# Side chains at the interface of a minibinder and a bacterial oxidoreductase

The target is a bacterial oxidoreductase, or possibly one domain of it: MPAPPAAGSARRNNPKETRMRDLTNKVAWITGAGSGIGAGTALAYARAGMRLVLSGRRAAELQAVADQVAAIGRESGNGASARVAPLDVADVAAVQAVAAGIAAQEGRIDVLVNSAGLNVRERNWKHLSTAGWDQVVRIDLDGTFYCCHAVLPMMRAQKDGLIVNVSSWAGRFVGTMTGPAYSAAKFGVNAMTESLNMEECIHGIRATAVCPGEVATPILDKRPIPVSAEDKAKMVQSEDCGELMLFLARMPAHVCLNEVTISPTWNRMFVAQAANIP

The starting design is a 93-residue minibinder: MSAKRFIYEFQMATEFVDDDDLSPEEELDNLEKFAMQVHGEDDDELRENTKKMMKEIREQYSPDMSKEDFVKLFIRLYRKYIGGDDPEDKLFN

A model of the two together, with the target as the first chain:
Amino acid sequence: MPAPPAAGSARRNNPKETRMRDLTNKVAWITGAGSGIGAGTALAYARAGMRLVLSGRRAAELQAVADQVAAIGRESGNGASARVAPLDVADVAAVQAVAAGIAAQEGRIDVLVNSAGLNVRERNWKHLSTAGWDQVVRIDLDGTFYCCHAVLPMMRAQKDGLIVNVSSWAGRFVGTMTGPAYSAAKFGVNAMTESLNMEECIHGIRATAVCPGEVATPILDKRPIPVSAEDKAKMVQSEDCGELMLFLARMPAHVCLNEVTISPTWNRMFVAQAANIP
Amino acid sequence: MSAKRFIYEFQMATEFVDDDDLSPEEELDNLEKFAMQVHGEDDDELRENTKKMMKEIREQYSPDMSKEDFVKLFIRLYRKYIGGDDPEDKLFN
């Protein structure tokens, strides 16, 4: 005799019980995973026991992150794991191959994090070449689309999925320091994210645009004029982004955060203006 | 533009640029290109002063120089050749 199905019950009001999703064994695909926001996301997801697919162009950087994920999994006993899938997101066939590999190996995808992105040095109208424009748009905008496009069939079949698109402050507010290619691409990522929510919500799919301001990255230490340790400490850290990404993934499936802007409290874009208020 | 404001803008302009493994000379070439774009395109005197600044930076630069010492050198020579107001510097530490 089959037991009656459990009645749909109101959540118990237990002080230690959380409404947040359990991410144990959930599958995340992270592009740009070798550094910065993507690496911080991978480490945060490891603390939640997720199975990670780490993509990016530099295999050694990806492997270093994968090793840290494995260490977290061992130390916590939560089963967190990572595998490396090197990828240039501008290569449509390679994107499709990685997505097919996730279907074959992991059997599902719960979260896609699009964190691959770049800008060019000669970025303002006066100096930006057509090749520089194409490079930025192809990686930041088209690459984001390709990865979204590749995972949507699987997420529709699941009736569940979260896509987090790392946009930028420059996807909300145009400025001269980032140049037109980066702003156009990141505004396009924000528009694409909105379109995803409009069309895919009927399949239980959610998309969030994360728009960071200044983020401390290791490349800033390698330039001839590095950012001071004091100034770096005031920036958004990759760990801060990781905590946000974790919060997004833990939200119950009926809740969508559409867009999140995250910036340093000490925002160097505004400090001059604030300091000069009479 | 003060030295510290220039430094901030240079740091932001190189954020997310996908070029690593640059030699110290290539990094100085990129710094010079940025400085010429900011100062040397519309003002002949400022263009000449920017060239003099970069020449003296290269003369005093050593690959063994600490990053902190290079920043001090850069600020000193920027103020010598470009000018830049010290009051603006309080906003970009």

The site consists mostly of target loops and is rich in arginine. One stretch runs from L118 to H127 and includes R121, E122, R123 and K126. Another follows R223 with the nonpolar P224, I225, P226 and V227. Target R57, R58, M177 and R268 also take part. The binder meets this surface chiefly with helices 1, 2 and 4 and the loops after the first two helices.

All structures and outcomes here are predictions from a model, and none has been checked by experiment. Each round makes replacements in the working design, the best one so far, and is compared with it.

## The nonpolar stretch around target I225

Round 1 makes I7Y/E41W/F70W. Binder I7 rests against target I225, and F70 against P224 and I225. Binder E41 forms a salt bridge with target K126 and a hydrogen bond with H127.

The variant ranks far lower and is dropped. The model cannot place it reliably, so there are no new contacts to read. Larger rings may crowd target I225, and tryptophan cannot keep the salt bridge, but these possible causes cannot be separated.

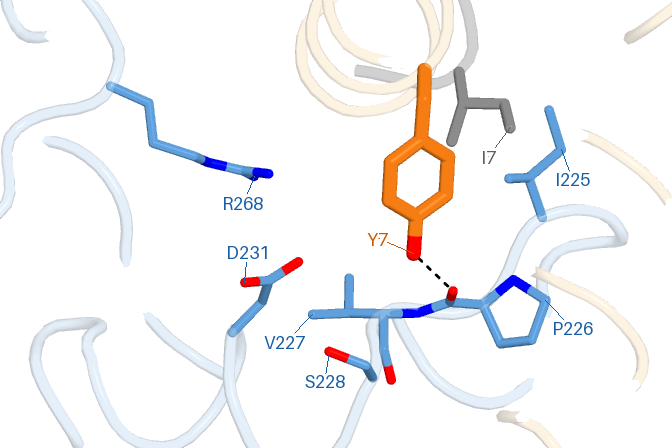
I7Y near target I225, P226 and V227, with the old side chain in gray, the new one in orange and target residues in blue. In every panel, a dashed line is a polar contact in that particular model; the text counts only contacts that most of the models share.

Round 2 makes F10Y/F70K. Both binder phenylalanines lie against target P224 and I225.

This pair comes out ahead in the prediction and enters the working design. Binder Y10 keeps the old ring's partners, while K70 meets target P226. Binder L28 and L31 now reach target P224, and T14 gains a hydrogen bond to R223. Meanwhile, binder D20 loses its salt bridge to target R58, and K67 its hydrogen bond to the R223 backbone. Fuller packing around the prolines may outweigh those losses, though neither replacement can be credited alone.

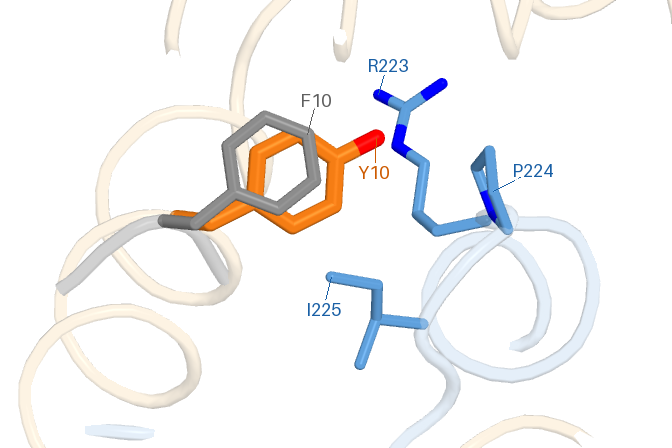
F10Y beside target R223, P224 and I225.

## Target R268 and the charged loops

Round 3 tries Y8G/K33I/E41A. Binder Y8 leans on target R268, while K33 and E41 pair with the opposite charges of target E122 and K126. E41 also bonds to target H127.

The result ranks far worse, with no dependable binding geometry, and is set aside. Glycine removes the ring and may loosen helix 1, and the other replacements remove charge pairs. Any of these could contribute.

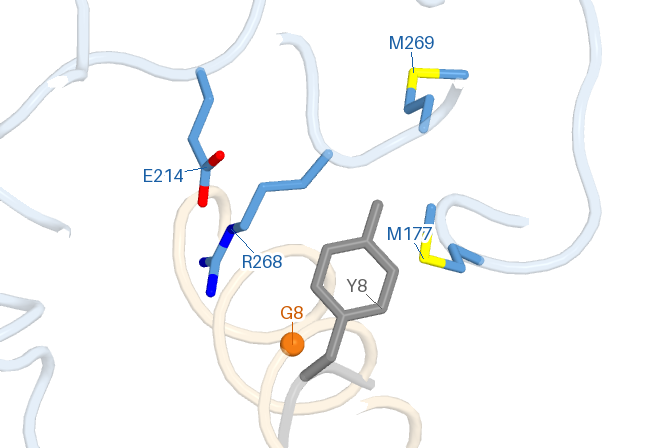
Y8G with target M177, E214, R268 and M269.

In round 4 the replacements are D19Q/K33G. In the working design, binder D19 only grazes target R58, and K33 has its salt bridge to target E122.

This variant falls far behind in the prediction and is not kept. Its position on the target is uncertain. Losing K33 is common to this round and the previous one, which suggests that its charge pair matters. However, glycine could also destabilize helix 2, and D19Q removes a negative charge near target arginines.

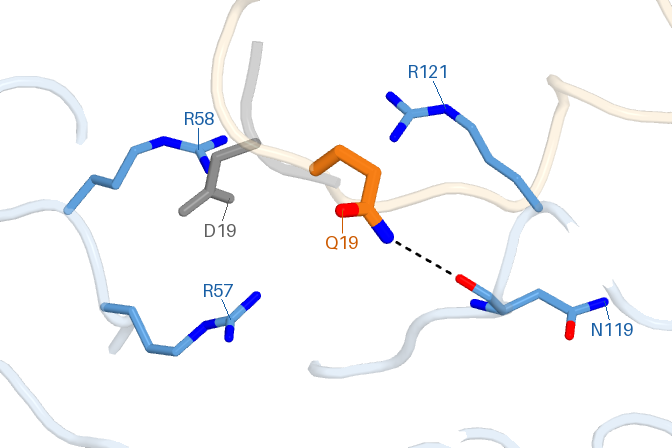
D19Q among target R57, R58, N119 and R121.

Round 5 introduces Q11V/D20P. Binder Q11 hydrogen-bonds to target R268 and to the backbone of I225 and P226, and it touches V227. Binder D20 has only marginal contact with target R58.

The pair ranks far lower, leaving the working design unchanged. No trustworthy complex emerges. Valine cannot supply glutamine's side-chain hydrogen bonds, a plausible cause, although proline may also distort the binder loop.

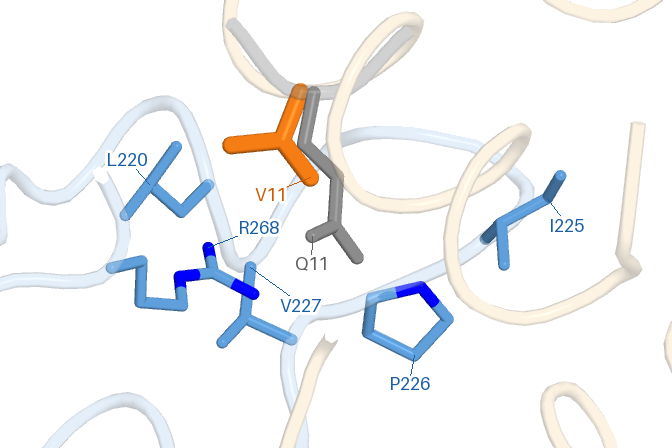
Q11V near target I225, P226, V227 and R268.

Round 6 combines Y8N/V17Q/K67M. Binder Y8 contacts target R268, and V17 contacts R121. Binder K67 lies against target P226 and forms a salt bridge with D221, though it is also near the like charge of K232.

The combination ranks worse and is discarded. Binder N8 and Q17 add hydrogen bonds to their respective arginines, but M67 retains only target P226. Binder Y10 slips off target P224, and E15 approaches the like charge of target E214. New hydrogen bonds compete with water, so they may not repay the lost packing and charge pairing.

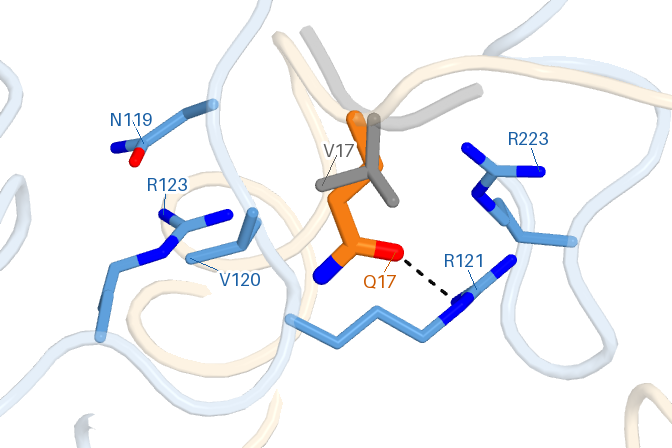
V17Q beside target N119, R121 and R123.

Round 7 makes Y8W/N30W. Binder Y8 and N30 sit against target R268 and R121, respectively.

The ranking is about the same, and the working design stays. Binder W8 spreads across target M177, R268 and M269, while W30 remains on R121. Binder E27 gains a salt bridge to target R121, but L31 loses touch with P224. There seems to be room for larger rings, without a net benefit from this pair.

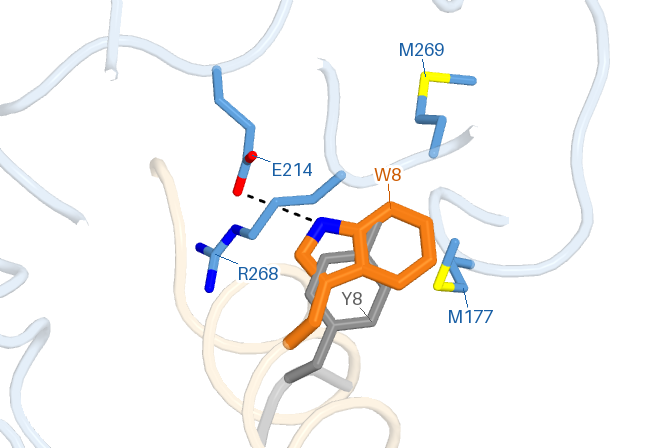
Y8W with target M177, E214, R268 and M269.

## Binder helix 5, helix 1 and the acidic loop

Round 8 tests L91T alone. Binder L91, in helix 5, touches target A272.

The variant comes out about level and is not carried forward. T91 keeps the same partner, suggesting that this contact does not require leucine. Elsewhere, binder E15 reaches target L220, and D20 regains its salt bridge to target R58 while nearing the like charge of target E61.

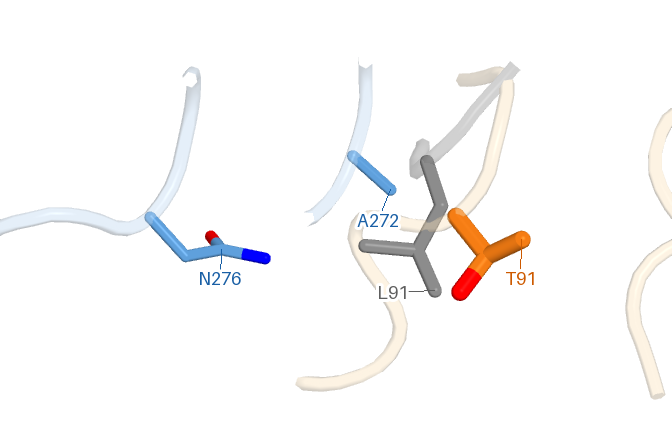
L91T next to target A272 and N276.

Round 9 brings E9Q/F16D/D20Y. Binder E9 contacts target M177. Binder F16 rests on target L118 and shares a backbone-to-backbone hydrogen bond with N119, while D20 just brushes target R58.

This set ranks higher and becomes the working design. Binder D16 preserves the backbone bond, adds further hydrogen bonding and packing with target N119, and forms a salt bridge with R123. Binder Q9 stays on target M177, Y20 meets I219, and E15 meets L220. Aspartate plausibly suits the positive surroundings, and tyrosine offers a ring to a nonpolar neighbor, but the gain belongs to the replacements as a group.

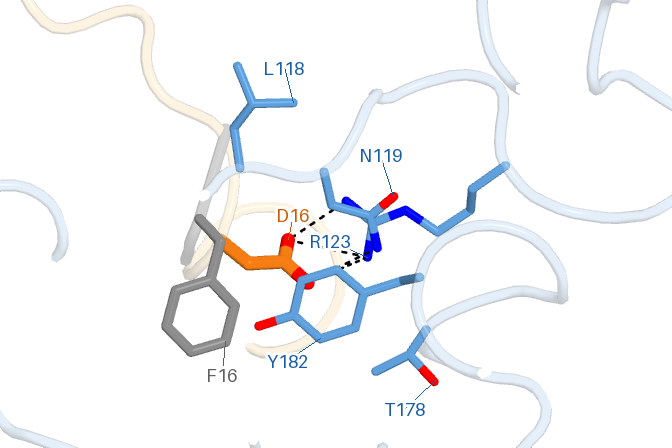
F16D among target L118, N119, R123 and Y182.

Round 10 makes I7V, shortening a binder side chain that lies against target I225.

The ranking hardly moves, so I7 stays. Valine still reaches the same partner, and the missing methyl group appears dispensable.

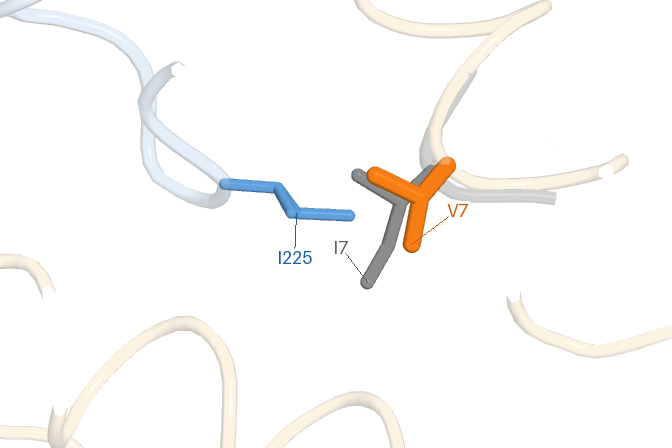
I7V beside target I225.

Round 11 tries L91F. In the current working design, binder L91 touches target A272 and A275.

The two designs rank about equally, and leucine is retained. The ring keeps those contacts and extends to target W266 and V271, yet the extra surface brings no clear advantage. Together with L91T, this suggests a tolerant position.

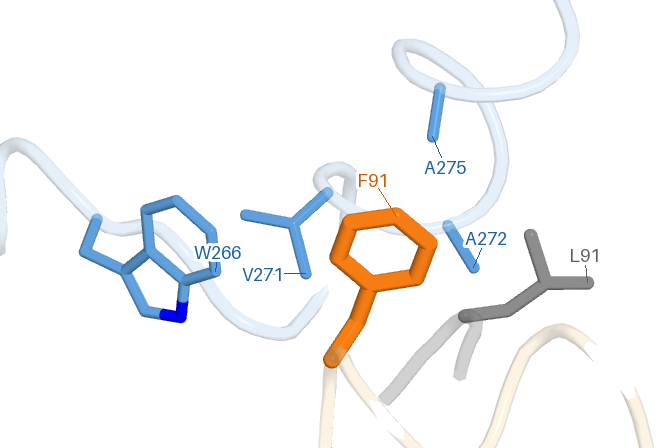
L91F near target W266, V271, A272 and A275, with the old binder laid onto the new pose.

Round 12 introduces A13S. Binder A13 hydrogen-bonds to target R123 through its backbone.

Neither design comes out clearly ahead, and alanine remains. Serine keeps the bond, as expected for a backbone interaction. The backbones of binder M12 and E15 also engage target R123. Binder D16 gains target L118 but loses some contact with N119, and E15 leaves L220. These shifts may roughly cancel.

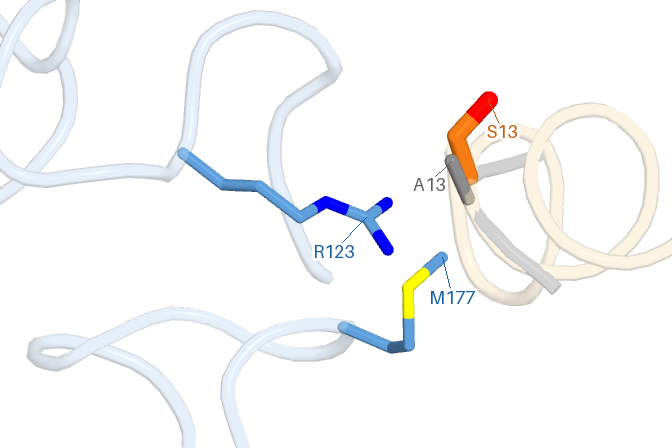
A13S with target R123 and M177.

## Around target L220, R223 and K126

Round 13 makes E15A. Binder E15, in the loop after helix 1, lies against target L220.

Alanine comes out ahead in the prediction and is carried forward. It only skims target I219 and L220, while binder Y10 gains contact with target R223. This replacement is isolated, so it earns the credit, although its own contacts do little to explain why. A likely reason is that a carboxylate is costly to hold beside nonpolar residues, where it gives up water without finding a partner.

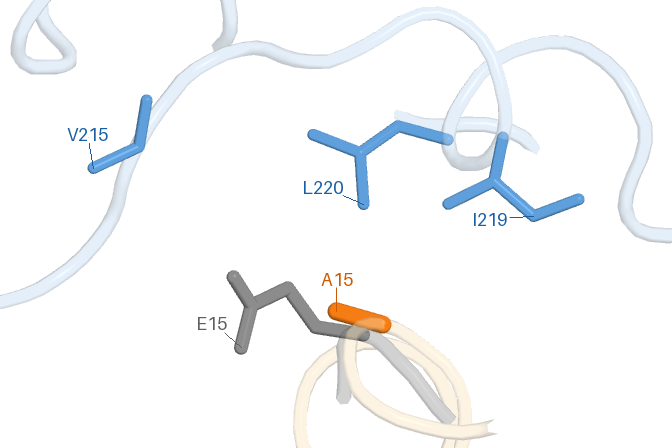
E15A near target V215, I219 and L220.

Round 14 combines E27M/E41Q/D42Y. Binder E27 forms a salt bridge with target R223 and touches P224. Binder E41 and D42 both pair with target K126, and E41 also bonds to H127.

The variant ranks lower and is not adopted. Binder M27 keeps only target P224, Q41 hydrogen-bonds to K126, and Y42 scarcely reaches that lysine. New hydrogen bonds form to target R123 and R223, but binder Q9 loses target M177, and Y10 loses R223 and P224. The missing salt bridges probably contribute, along with this reduced packing.

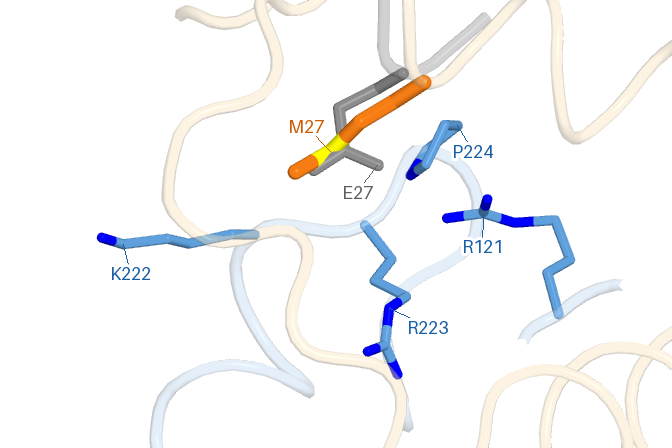
E27M among target R121, K222, R223 and P224.

## The whole interface

The best design overall comes from round 13 and carries E9Q/F10Y/E15A/F16D/D20Y/F70K. It ranks far higher than the start, and its interface is predicted with confidence.

Its sequence is: MSAKRFIYQYQMATADVDDYDLSPEEELDNLEKFAMQVHGEDDDELRENTKKMMKEIREQYSPDMSKEDKVKLFIRLYRKYIGGDDPEDKLFN

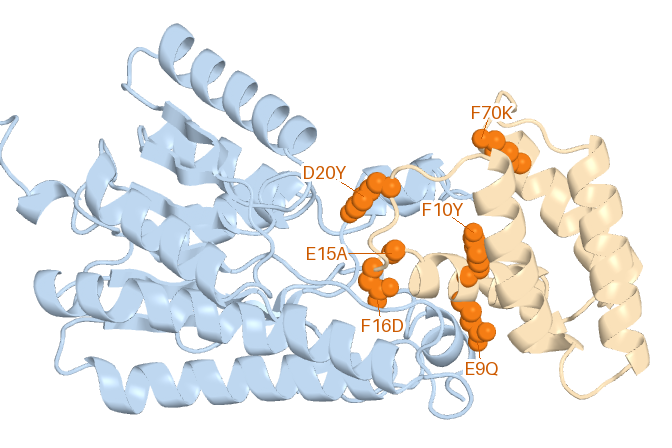
The final complex, with the target in pale blue, the binder in pale orange and side chains that differ from the start as orange spheres.

The predictions favor a binder that covers target P224 and I225 with nonpolar and aromatic side chains, here I7, Y10, L28, L31 and F74. Alongside them, binder K70 meets target P226, and Q11 supplies an amide that bonds to the target backbone and R268.

Around this patch, the predictions favor complementary charges. Binder D16, D18, D19 and E27 face the target's arginines, E41 and D42 face target K126, and K33 and K67 face target E122 and D221. Most evidence for these positions, and for tyrosine at binder position 20, comes from contacts and grouped replacements. The clearest individual preference is for small, neutral alanine over glutamate at binder position 15.

The model tolerates valine at binder position 7, serine at 13, and threonine or phenylalanine at 91. It disfavors the combinations that strip away charge pairs or the Q11 hydrogen bonds, including those that put glycine into an interface helix or proline into the acidic loop.